# Side-chain chemistry of a minibinder against a Thermotoga DUF1893 protein

A site built largely from loops poses a mixed chemical problem. Exposed backbone groups need hydrogen-bond partners, nonpolar side chains need cover, and charges need water or a countercharge. The site studied here, on the DUF1893 domain-containing protein from Thermotoga, combined all of these, and the binder was a helical protein of 71 residues.

Target sequence, possibly a single domain of the protein: MKVVKDTVERAKRLIEERGLSLIVMRDDQVIFESTESGLKPLVEVYTTLKDLSGCVVVDRLVGRAAAFFFVEMRPSFVHAFIISEGAIDLLKKHGVKFSCEEKVPFVLSRDGKSMCPFEKILLDVNDPKEAIERILSKFTLS

Starting binder: DIERGKKLFKEFSEKERKRILEVAKKEGLSKEELLEIFAKNYGIIKANLIYYFPNDFSGFLEFLSNLIKQQ

The two are predicted to dock like this:
């Protein structure tokens, strides 16, 4: 608990200093960081590292799509500045430990008029591998 | 709580704050009403800012205008 808390606070300072959206820590060392928005950082983590056991992740925004990645990669702890209710439900259901600073009902679309497209395409999905396949297909088709 | 709204508003540059207030005025809001919307929707506004608009202030203003209209 205390070791994880200290790691999270150090990671939060790095996020602020470096303008990061996502940082992955293992043994008090940065093993991945990104300034990119959206799901691109998690897609890169998934395709390059895959297994986050023993890692602490700090992420600025965790929606349902991001939560599916964490359920599959199984970090030891996730700290989210902002997390959606759908993400909370998934992390709890699958036993991924987390903390958050702010909760939202769901992530909105860019124009704010509807639900985020990634949230929409995953509404009826409960299987993490299926969810990730759908997310990855969007990135490979571009 | 209005203090969260004020905190969020202060995170913008002075030039950005002027543009935000112009959007609010177009929608018929006082500054105080805008800050209440910021406070009520703190997480949603920050989430969209982070996810879509880290480098697109004009896009953020369009989002904000739409959010205000939904209030």
């Amino acid at each position: 608990m205390k070791v994880v808390k200290d790691t999270v606070e150090r990671a939060k300072r790095l996020i602020e200093e470096r303008g990061l959206s996502l940082i992955v820590m293992r043994d008090d060392q940065v093993i991945f960081e990104s300034t990119e928005s959206g799901l691109k950082p998690l897609v890169e983590v998934y395709t390059t590292l895959k297994d986050l056991s023993g890692c602490v992740v700090v992420d600025r925004l965790v929606g349902r799509a991001a939560a599916f990645f964490f359920v599959e990669m199984r970090p030891s702890f996730v700290h989210a500045f902002i997390i959606s209710e759908g993400a909370i439900d998934l992390l709890k259901k699958h036993g991924v430990k987390f903390s958050c600073e702010e909760k939202v009902p769901f992530v909105l679309s860019r124009d704010g008029k509807s639900m985020c497209p990634f949230e929409k395409i995953l509404l009826d999905v409960n299987d993490p591998k299926e969810a990730i396949e759908r997310i990855l297909s969007k990135f490979t088709l571009s | 709580d209005i203090e969260r709204g004020k905190k969020l508003f202060k995170e913008f540059s002075e030039k950005e704050r002027k543009r935000i207030l112009e959007v609010a005025k177009k929608e018929g809001l006082s500054k105080e009403e805008l800050l209440e919307i910021f406070a009520k929707n703190y997480g949603i506004i920050k989430a969209n800012l982070i996810y879509y608009f880290p480098n697109d202030f004009s896009g953020f203003l369009e989002f904000l205008s739409n959010l205000i209209k939904q209030q």

All structures and outcomes below were computed, and none was tested at the bench.

The binder's third helix lay against the target's Leu61, Ile82 and Val104 and met the loop running from Pro105 to Lys113. The binder's next loop and fourth helix also touched that stretch, while its first helix reached the target's Glu102. Each step made one mutation in the running best, initially the starting design, and was judged against it.

## Step 1: Gly43→Asn

Gly43→Asn was predicted to impair binding severely. Gly43, in the binder's third helix, had only grazed the target's Ile82, Glu102 and Val104, and the mutant could not be placed reliably. A glycine with little contact may still matter by leaving room for a close approach.

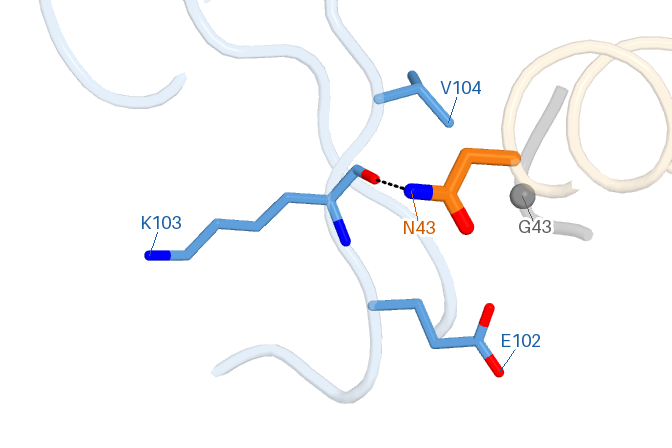
Gly43→Asn near the target's Glu102, Lys103 and Val104, with the old residue in gray, the new in orange and the target in blue. Dashes in these pictures mark polar contacts in a single prediction; the text follows the consensus of the predictions, so the two can differ.

## Step 2: Ala47→Val

Ala47→Val gave a large predicted loss. The alanine, one helical turn further on, had rested against the target's Leu61 and Ile82; with valine, no dependable complex emerged. Valine suits such neighbors chemically, so its extra bulk or weaker helix preference was the likelier problem.

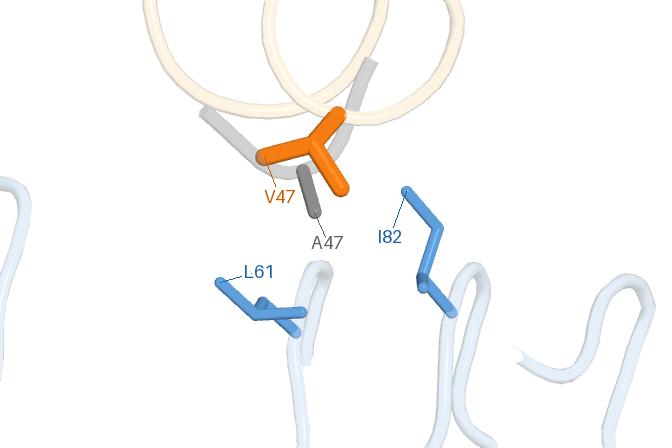
Ala47→Val beside the target's Leu61 and Ile82.

## Step 3: Asp56→Asn

Asp56→Asn made a poorer predicted binder. From the loop after the third helix, aspartate had formed a salt bridge with the target's Arg110, which asparagine merely brushed. The binder's Ile44 also lost contact with the target's Val104. Since the amide has nearly the same shape as the acid, the missing charge was the probable cause.

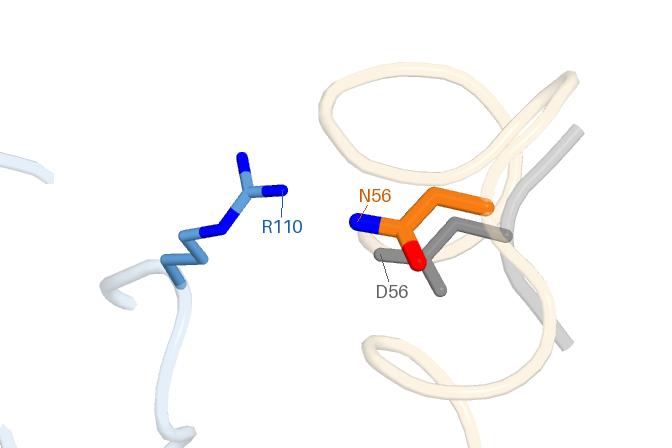
Asp56→Asn and the target's Arg110.

## Step 4: Arg4→Leu

A large predicted loss followed Arg4→Leu. Arg4 had tied the binder's first helix to the target's Glu102 through a salt bridge, and without it the binding mode became uncertain. Leucine, shorter and uncharged, presumably offered the carboxylate nothing in exchange.

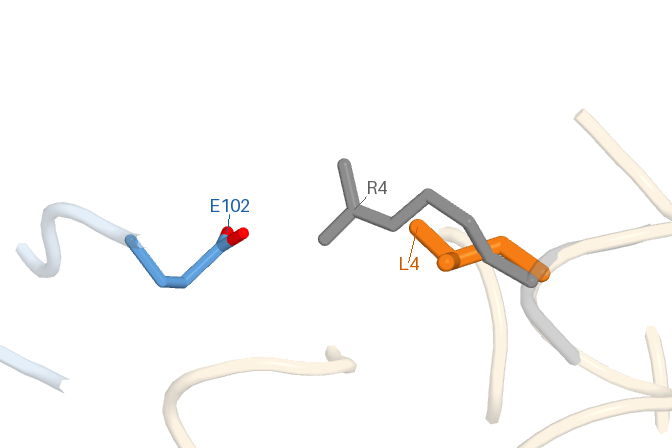
Arg4→Leu by the target's Glu102, with the variant superimposed on the earlier design's pose.

## Step 5: Ile44→Val

Ile44→Val left predicted binding about the same. In the third helix, isoleucine had touched the target's Val104, Pro105 and Leu108. Valine, a carbon shorter, kept Val104 and Leu108 but let go of Pro105, suggesting that isoleucine's contact there was worth little. The running best retained isoleucine.

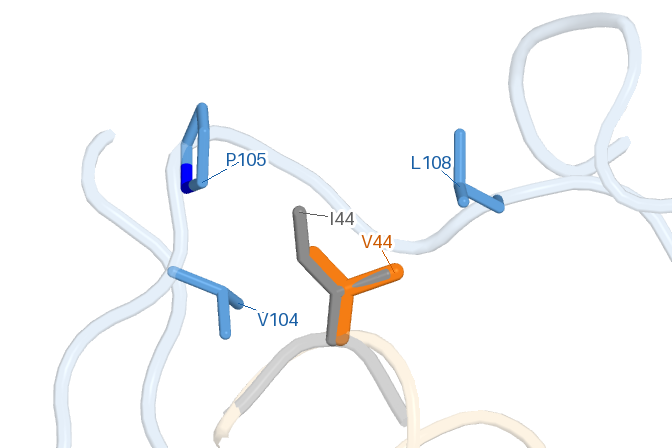
Ile44→Val against the target's Val104, Pro105 and Leu108.

## Step 6: Asn48→Gly

Asn48→Gly produced a much poorer predicted binder. The asparagine had hydrogen-bonded from the third helix to the backbone of the target's Ser109, whereas the glycine variant had no well-defined position on the target. Removing the side chain took away that bond and may also have loosened the helix.

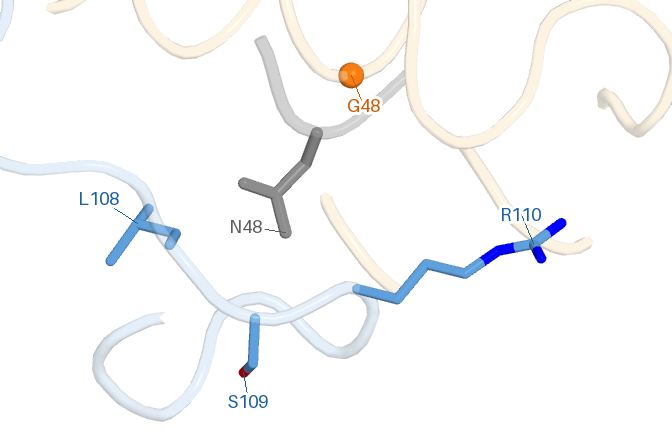
Asn48→Gly facing the target's Leu108, Ser109 and Arg110.

## Step 7: Tyr51→Phe

Predicted binding was essentially unchanged by Tyr51→Phe. Near the end of the third helix, tyrosine had lain against the target's Gly38 and Leu61. Phenylalanine did likewise, adding contact with Leu39 and a backbone-to-backbone hydrogen bond with Gly38, while the binder's Ile44 slipped off the target's Val104 and Pro105. The hydroxyl appeared dispensable, but the mutation was not carried forward.

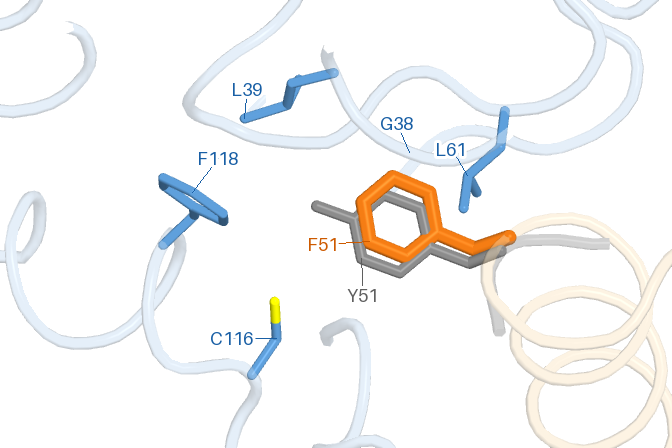
Tyr51→Phe among the target's Gly38, Leu39, Leu61, Cys116 and Phe118.

## Step 8: Phe53→His

Phe53→His was predicted to impair binding greatly. Phe53, in the loop just past the third helix, had leaned on the target's Arg110; histidine left the arrangement of the complex in doubt. A benzene ring can cover arginine's aliphatic stem or face its charged end, and the smaller, more polar imidazole probably did this less well.

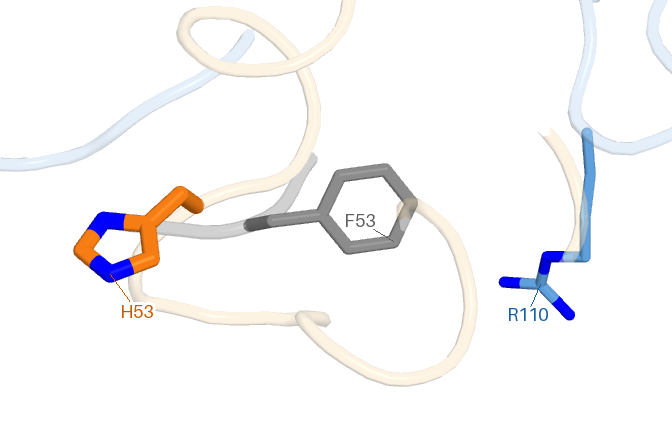
Phe53→His next to the target's Arg110.

## Step 9: Tyr52→Thr

Tyr52→Thr brought a steep predicted loss. At the end of the third helix, Tyr52 had hydrogen-bonded to the backbone of the target's Leu108, lain along Ser109 and Arg110, and made a backbone hydrogen bond with Arg110. No trustworthy placement was found with threonine, which keeps a hydroxyl but probably lacked the necessary reach and surface.

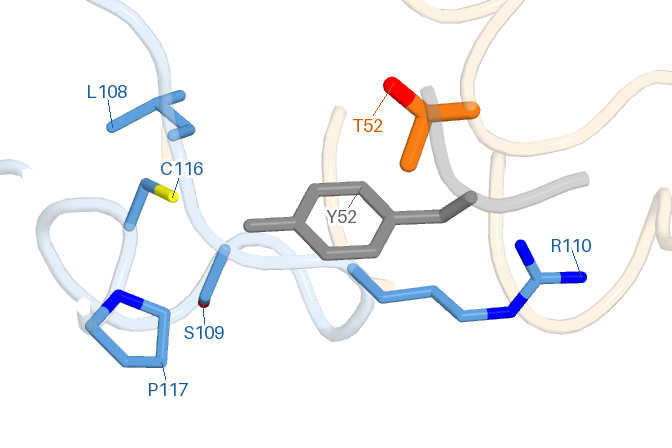
Tyr52→Thr with the target's Leu108, Ser109, Arg110, Cys116 and Pro117.

## Step 10: Tyr52→Leu

Tyr52→Leu also made a far poorer predicted binder, again without a credible complex. Leucine offered nonpolar bulk to the target's Ser109 and Arg110, but no side-chain hydrogen bond for the Leu108 backbone. Together with threonine, it suggested that the position needed a long, flat ring, probably with its polar tip.

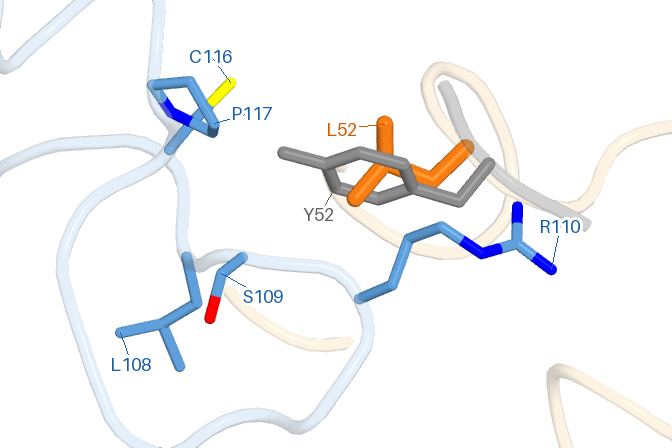
Tyr52→Leu with the target's Leu108, Ser109, Arg110, Cys116 and Pro117.

## Step 11: Phe53→Ile

With Phe53→Ile, the predicted loss was large. The ring that had covered the target's Arg110 became a branched aliphatic group, and the binder could no longer be positioned with confidence. Nonpolar character alone was apparently insufficient.

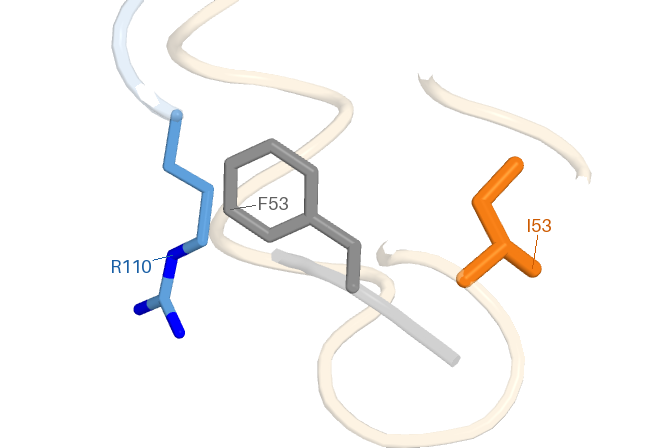
Phe53→Ile next to the target's Arg110.

## Step 12: Phe53→Tyr

Phe53→Tyr was predicted to impair binding, though less than histidine or isoleucine had. Keeping a six-membered ring for the target's Arg110 may have limited the damage. The geometry of this complex was uncertain too, so contacts could not explain the cost of the added hydroxyl.

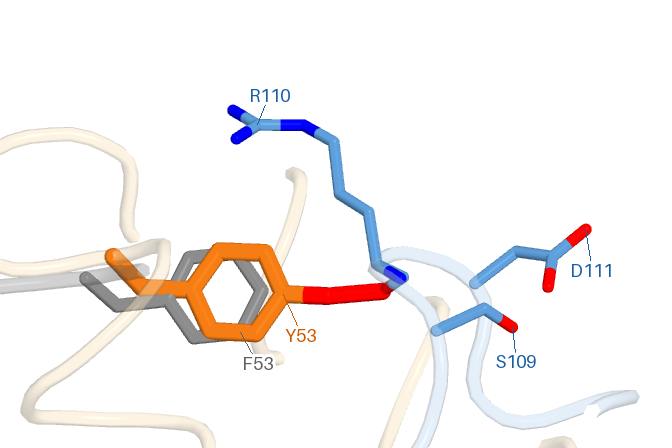
Phe53→Tyr near the target's Ser109, Arg110 and Asp111.

## Step 13: Ala47→Arg

Ala47→Arg was predicted to impair binding heavily. A long, charged chain replaced the methyl group that had met the target's Leu61 and Ile82, and no reliable binding mode remained. As with valine, crowding was a plausible cause, perhaps compounded by placing charge against nonpolar residues.

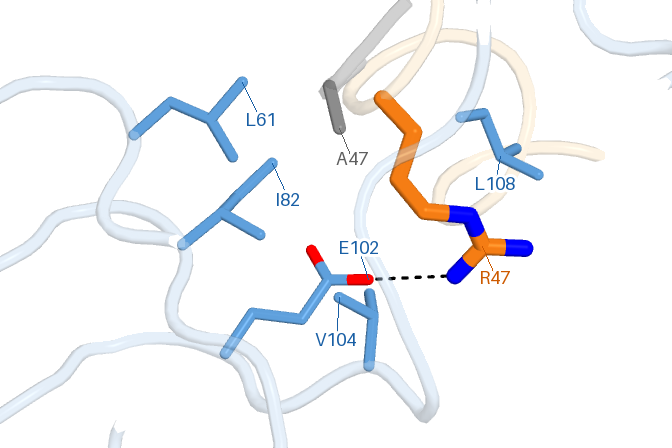
Ala47→Arg amid the target's Leu61, Ile82, Glu102, Val104 and Leu108.

## Step 14: Ile50→Tyr

Ile50→Tyr was predicted to improve binding. From the third helix, isoleucine had contacted the target's Arg60; tyrosine kept that contact and extended to Ile82. A broad ring suits both an arginine and a nonpolar neighbor.

Elsewhere, the binder's Tyr51 gained a backbone-to-backbone hydrogen bond with the target's Gly38, and the binder's Ile44 lost the target's Val104 and Pro105. The same shifts had accompanied no net change in step 7, making the new ring the likelier source of the gain. This design became the running best.

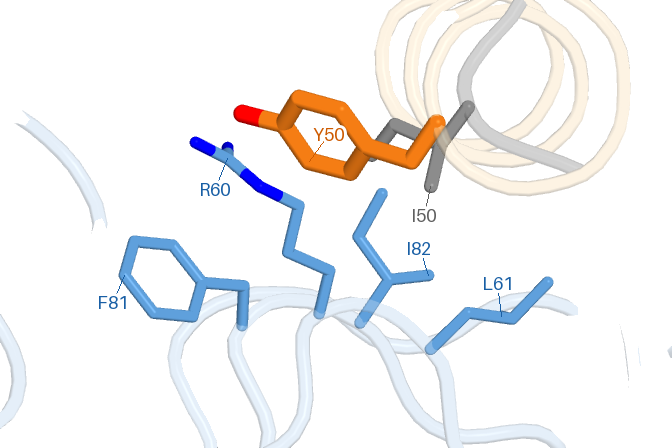
Ile50→Tyr beside the target's Arg60, Leu61, Phe81 and Ile82.

## Step 15: Asn48→His

Asn48→His, made in the Tyr50 design, gave a large predicted loss. Histidine preserved the hydrogen bond to the target's Ser109 backbone and added contact with Leu108 and Arg110, and the binder's Tyr52 gained a hydrogen bond to the Arg110 backbone.

However, the binder's Tyr51, Asn66 and Gln70 lost their hydrogen bonds to the backbones of the target's Gly38, Asp111 and Gly112, respectively. The larger ring may have unseated the binder, trading local contacts for distant ones.

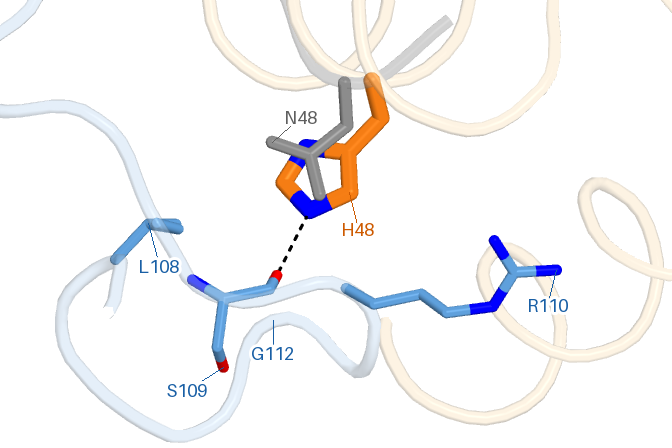
Asn48→His by the target's Leu108, Ser109, Arg110 and Gly112.

## Step 16: Ile44→Tyr

Ile44→Tyr yielded a better predicted binder. In the running best, Ile44 had touched only the target's Leu108, whereas tyrosine spanned Val104, Pro105 and Leu108. Shortening this side chain had made little difference, but a broad ring probably covered the nonpolar patch more fully, and aromatic rings pair well with proline. The design with Tyr44 and Tyr50 became the running best.

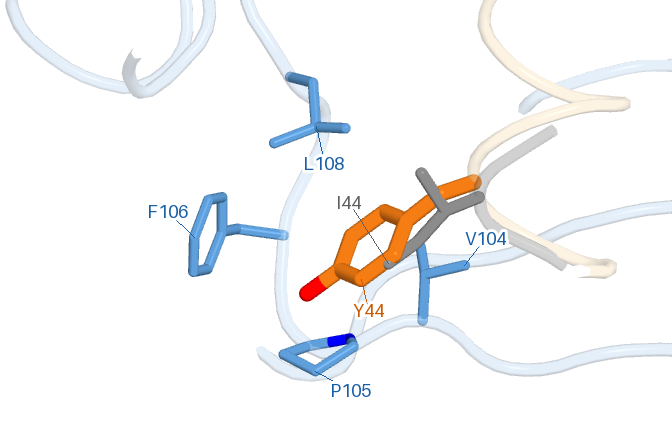
Ile44→Tyr over the target's Val104, Pro105, Phe106 and Leu108.

## Step 17: Tyr42→Pro

Tyr42→Pro resulted in a predicted loss. Early in the third helix, tyrosine had rested on the target's Glu102, which proline scarcely reached. The binder's Lys46 gained a salt bridge with that glutamate and contact with the target's Ile82, but these did not compensate. The lost ring, proline's constraint on the backbone, or both could have been responsible.

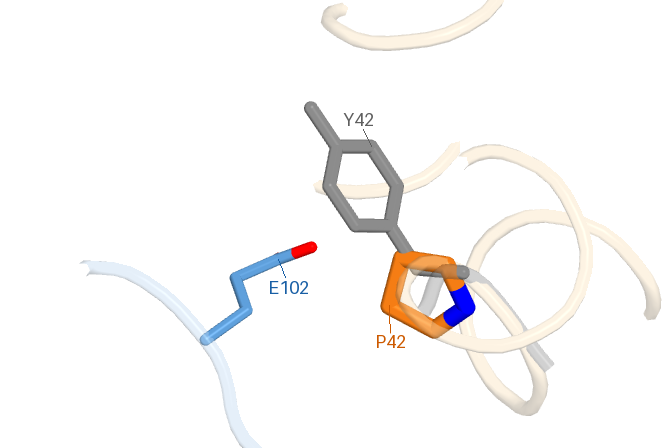
Tyr42→Pro and the target's Glu102.

## Step 18: Ala47→Met

Ala47→Met made a much poorer predicted binder. Alanine's snug contact with the target's Leu61 and Ile82 gave way to a complex that could not be modelled with confidence. Methionine is flexible, uncharged and comfortable in helices, so size was the simplest explanation shared with valine and arginine.

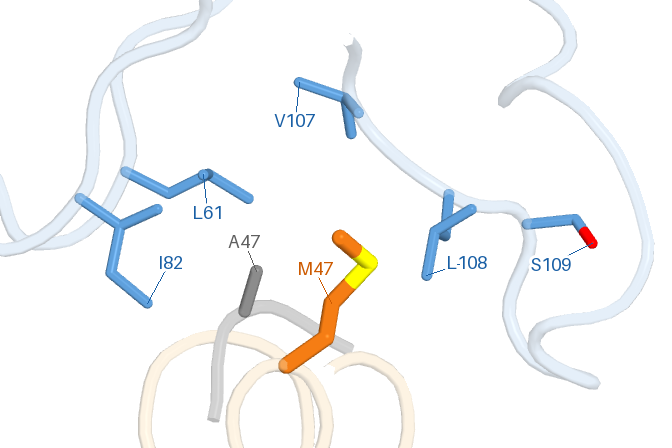
Ala47→Met among the target's Leu61, Ile82, Val107, Leu108 and Ser109.

## The resulting design

The best design overall carried Ile44→Tyr + Ile50→Tyr. It was a far better predicted binder than the start, with a confidently modelled interface. That interface also showed the binder's Pro54 against the target's Ser37, and the binder's Tyr52 and Phe63 against the target's Leu108.

Final binder: DIERGKKLFKEFSEKERKRILEVAKKEGLSKEELLEIFAKNYGYIKANLYYYFPNDFSGFLEFLSNLIKQQ

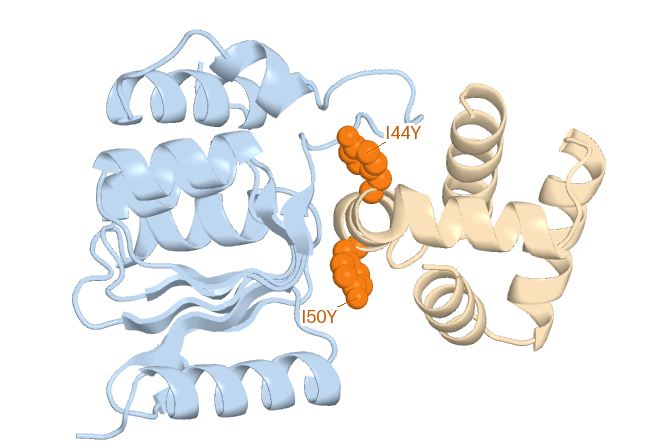
The final complex, with the target in pale blue, the binder in pale orange and the side chains that differ from the start as orange spheres.

## What this target wants from a binder

The predictions favored a third helix with very small residues at its closest approach, Gly43 and Ala47, flanked by aromatic rings. Tyr44 covered the target's Val104, Pro105 and Leu108, Tyr50 bridged Arg60 and Ile82, and Tyr42 lay on Glu102. At binder position 51, tyrosine and phenylalanine served about equally against the target's Gly38 and Leu61.

Along the target's Leu108 to Arg110, the predictions favored the binder's compact Asn48 and long Tyr52 as backbone partners, and Phe53 against the arginine. They also favored opposite charges, pairing the binder's Arg4 with the target's Glu102 and the binder's Asp56 with the target's Arg110. The fourth helix contributed contacts through Phe63, Asn66 and Gln70, but these positions were never varied.

On these predictions, a designer should avoid enlarging binder positions 43 and 47, neutralizing either charge, putting proline at 42, or replacing Asn48, Tyr52 or Phe53, where every alternative tried fared worse.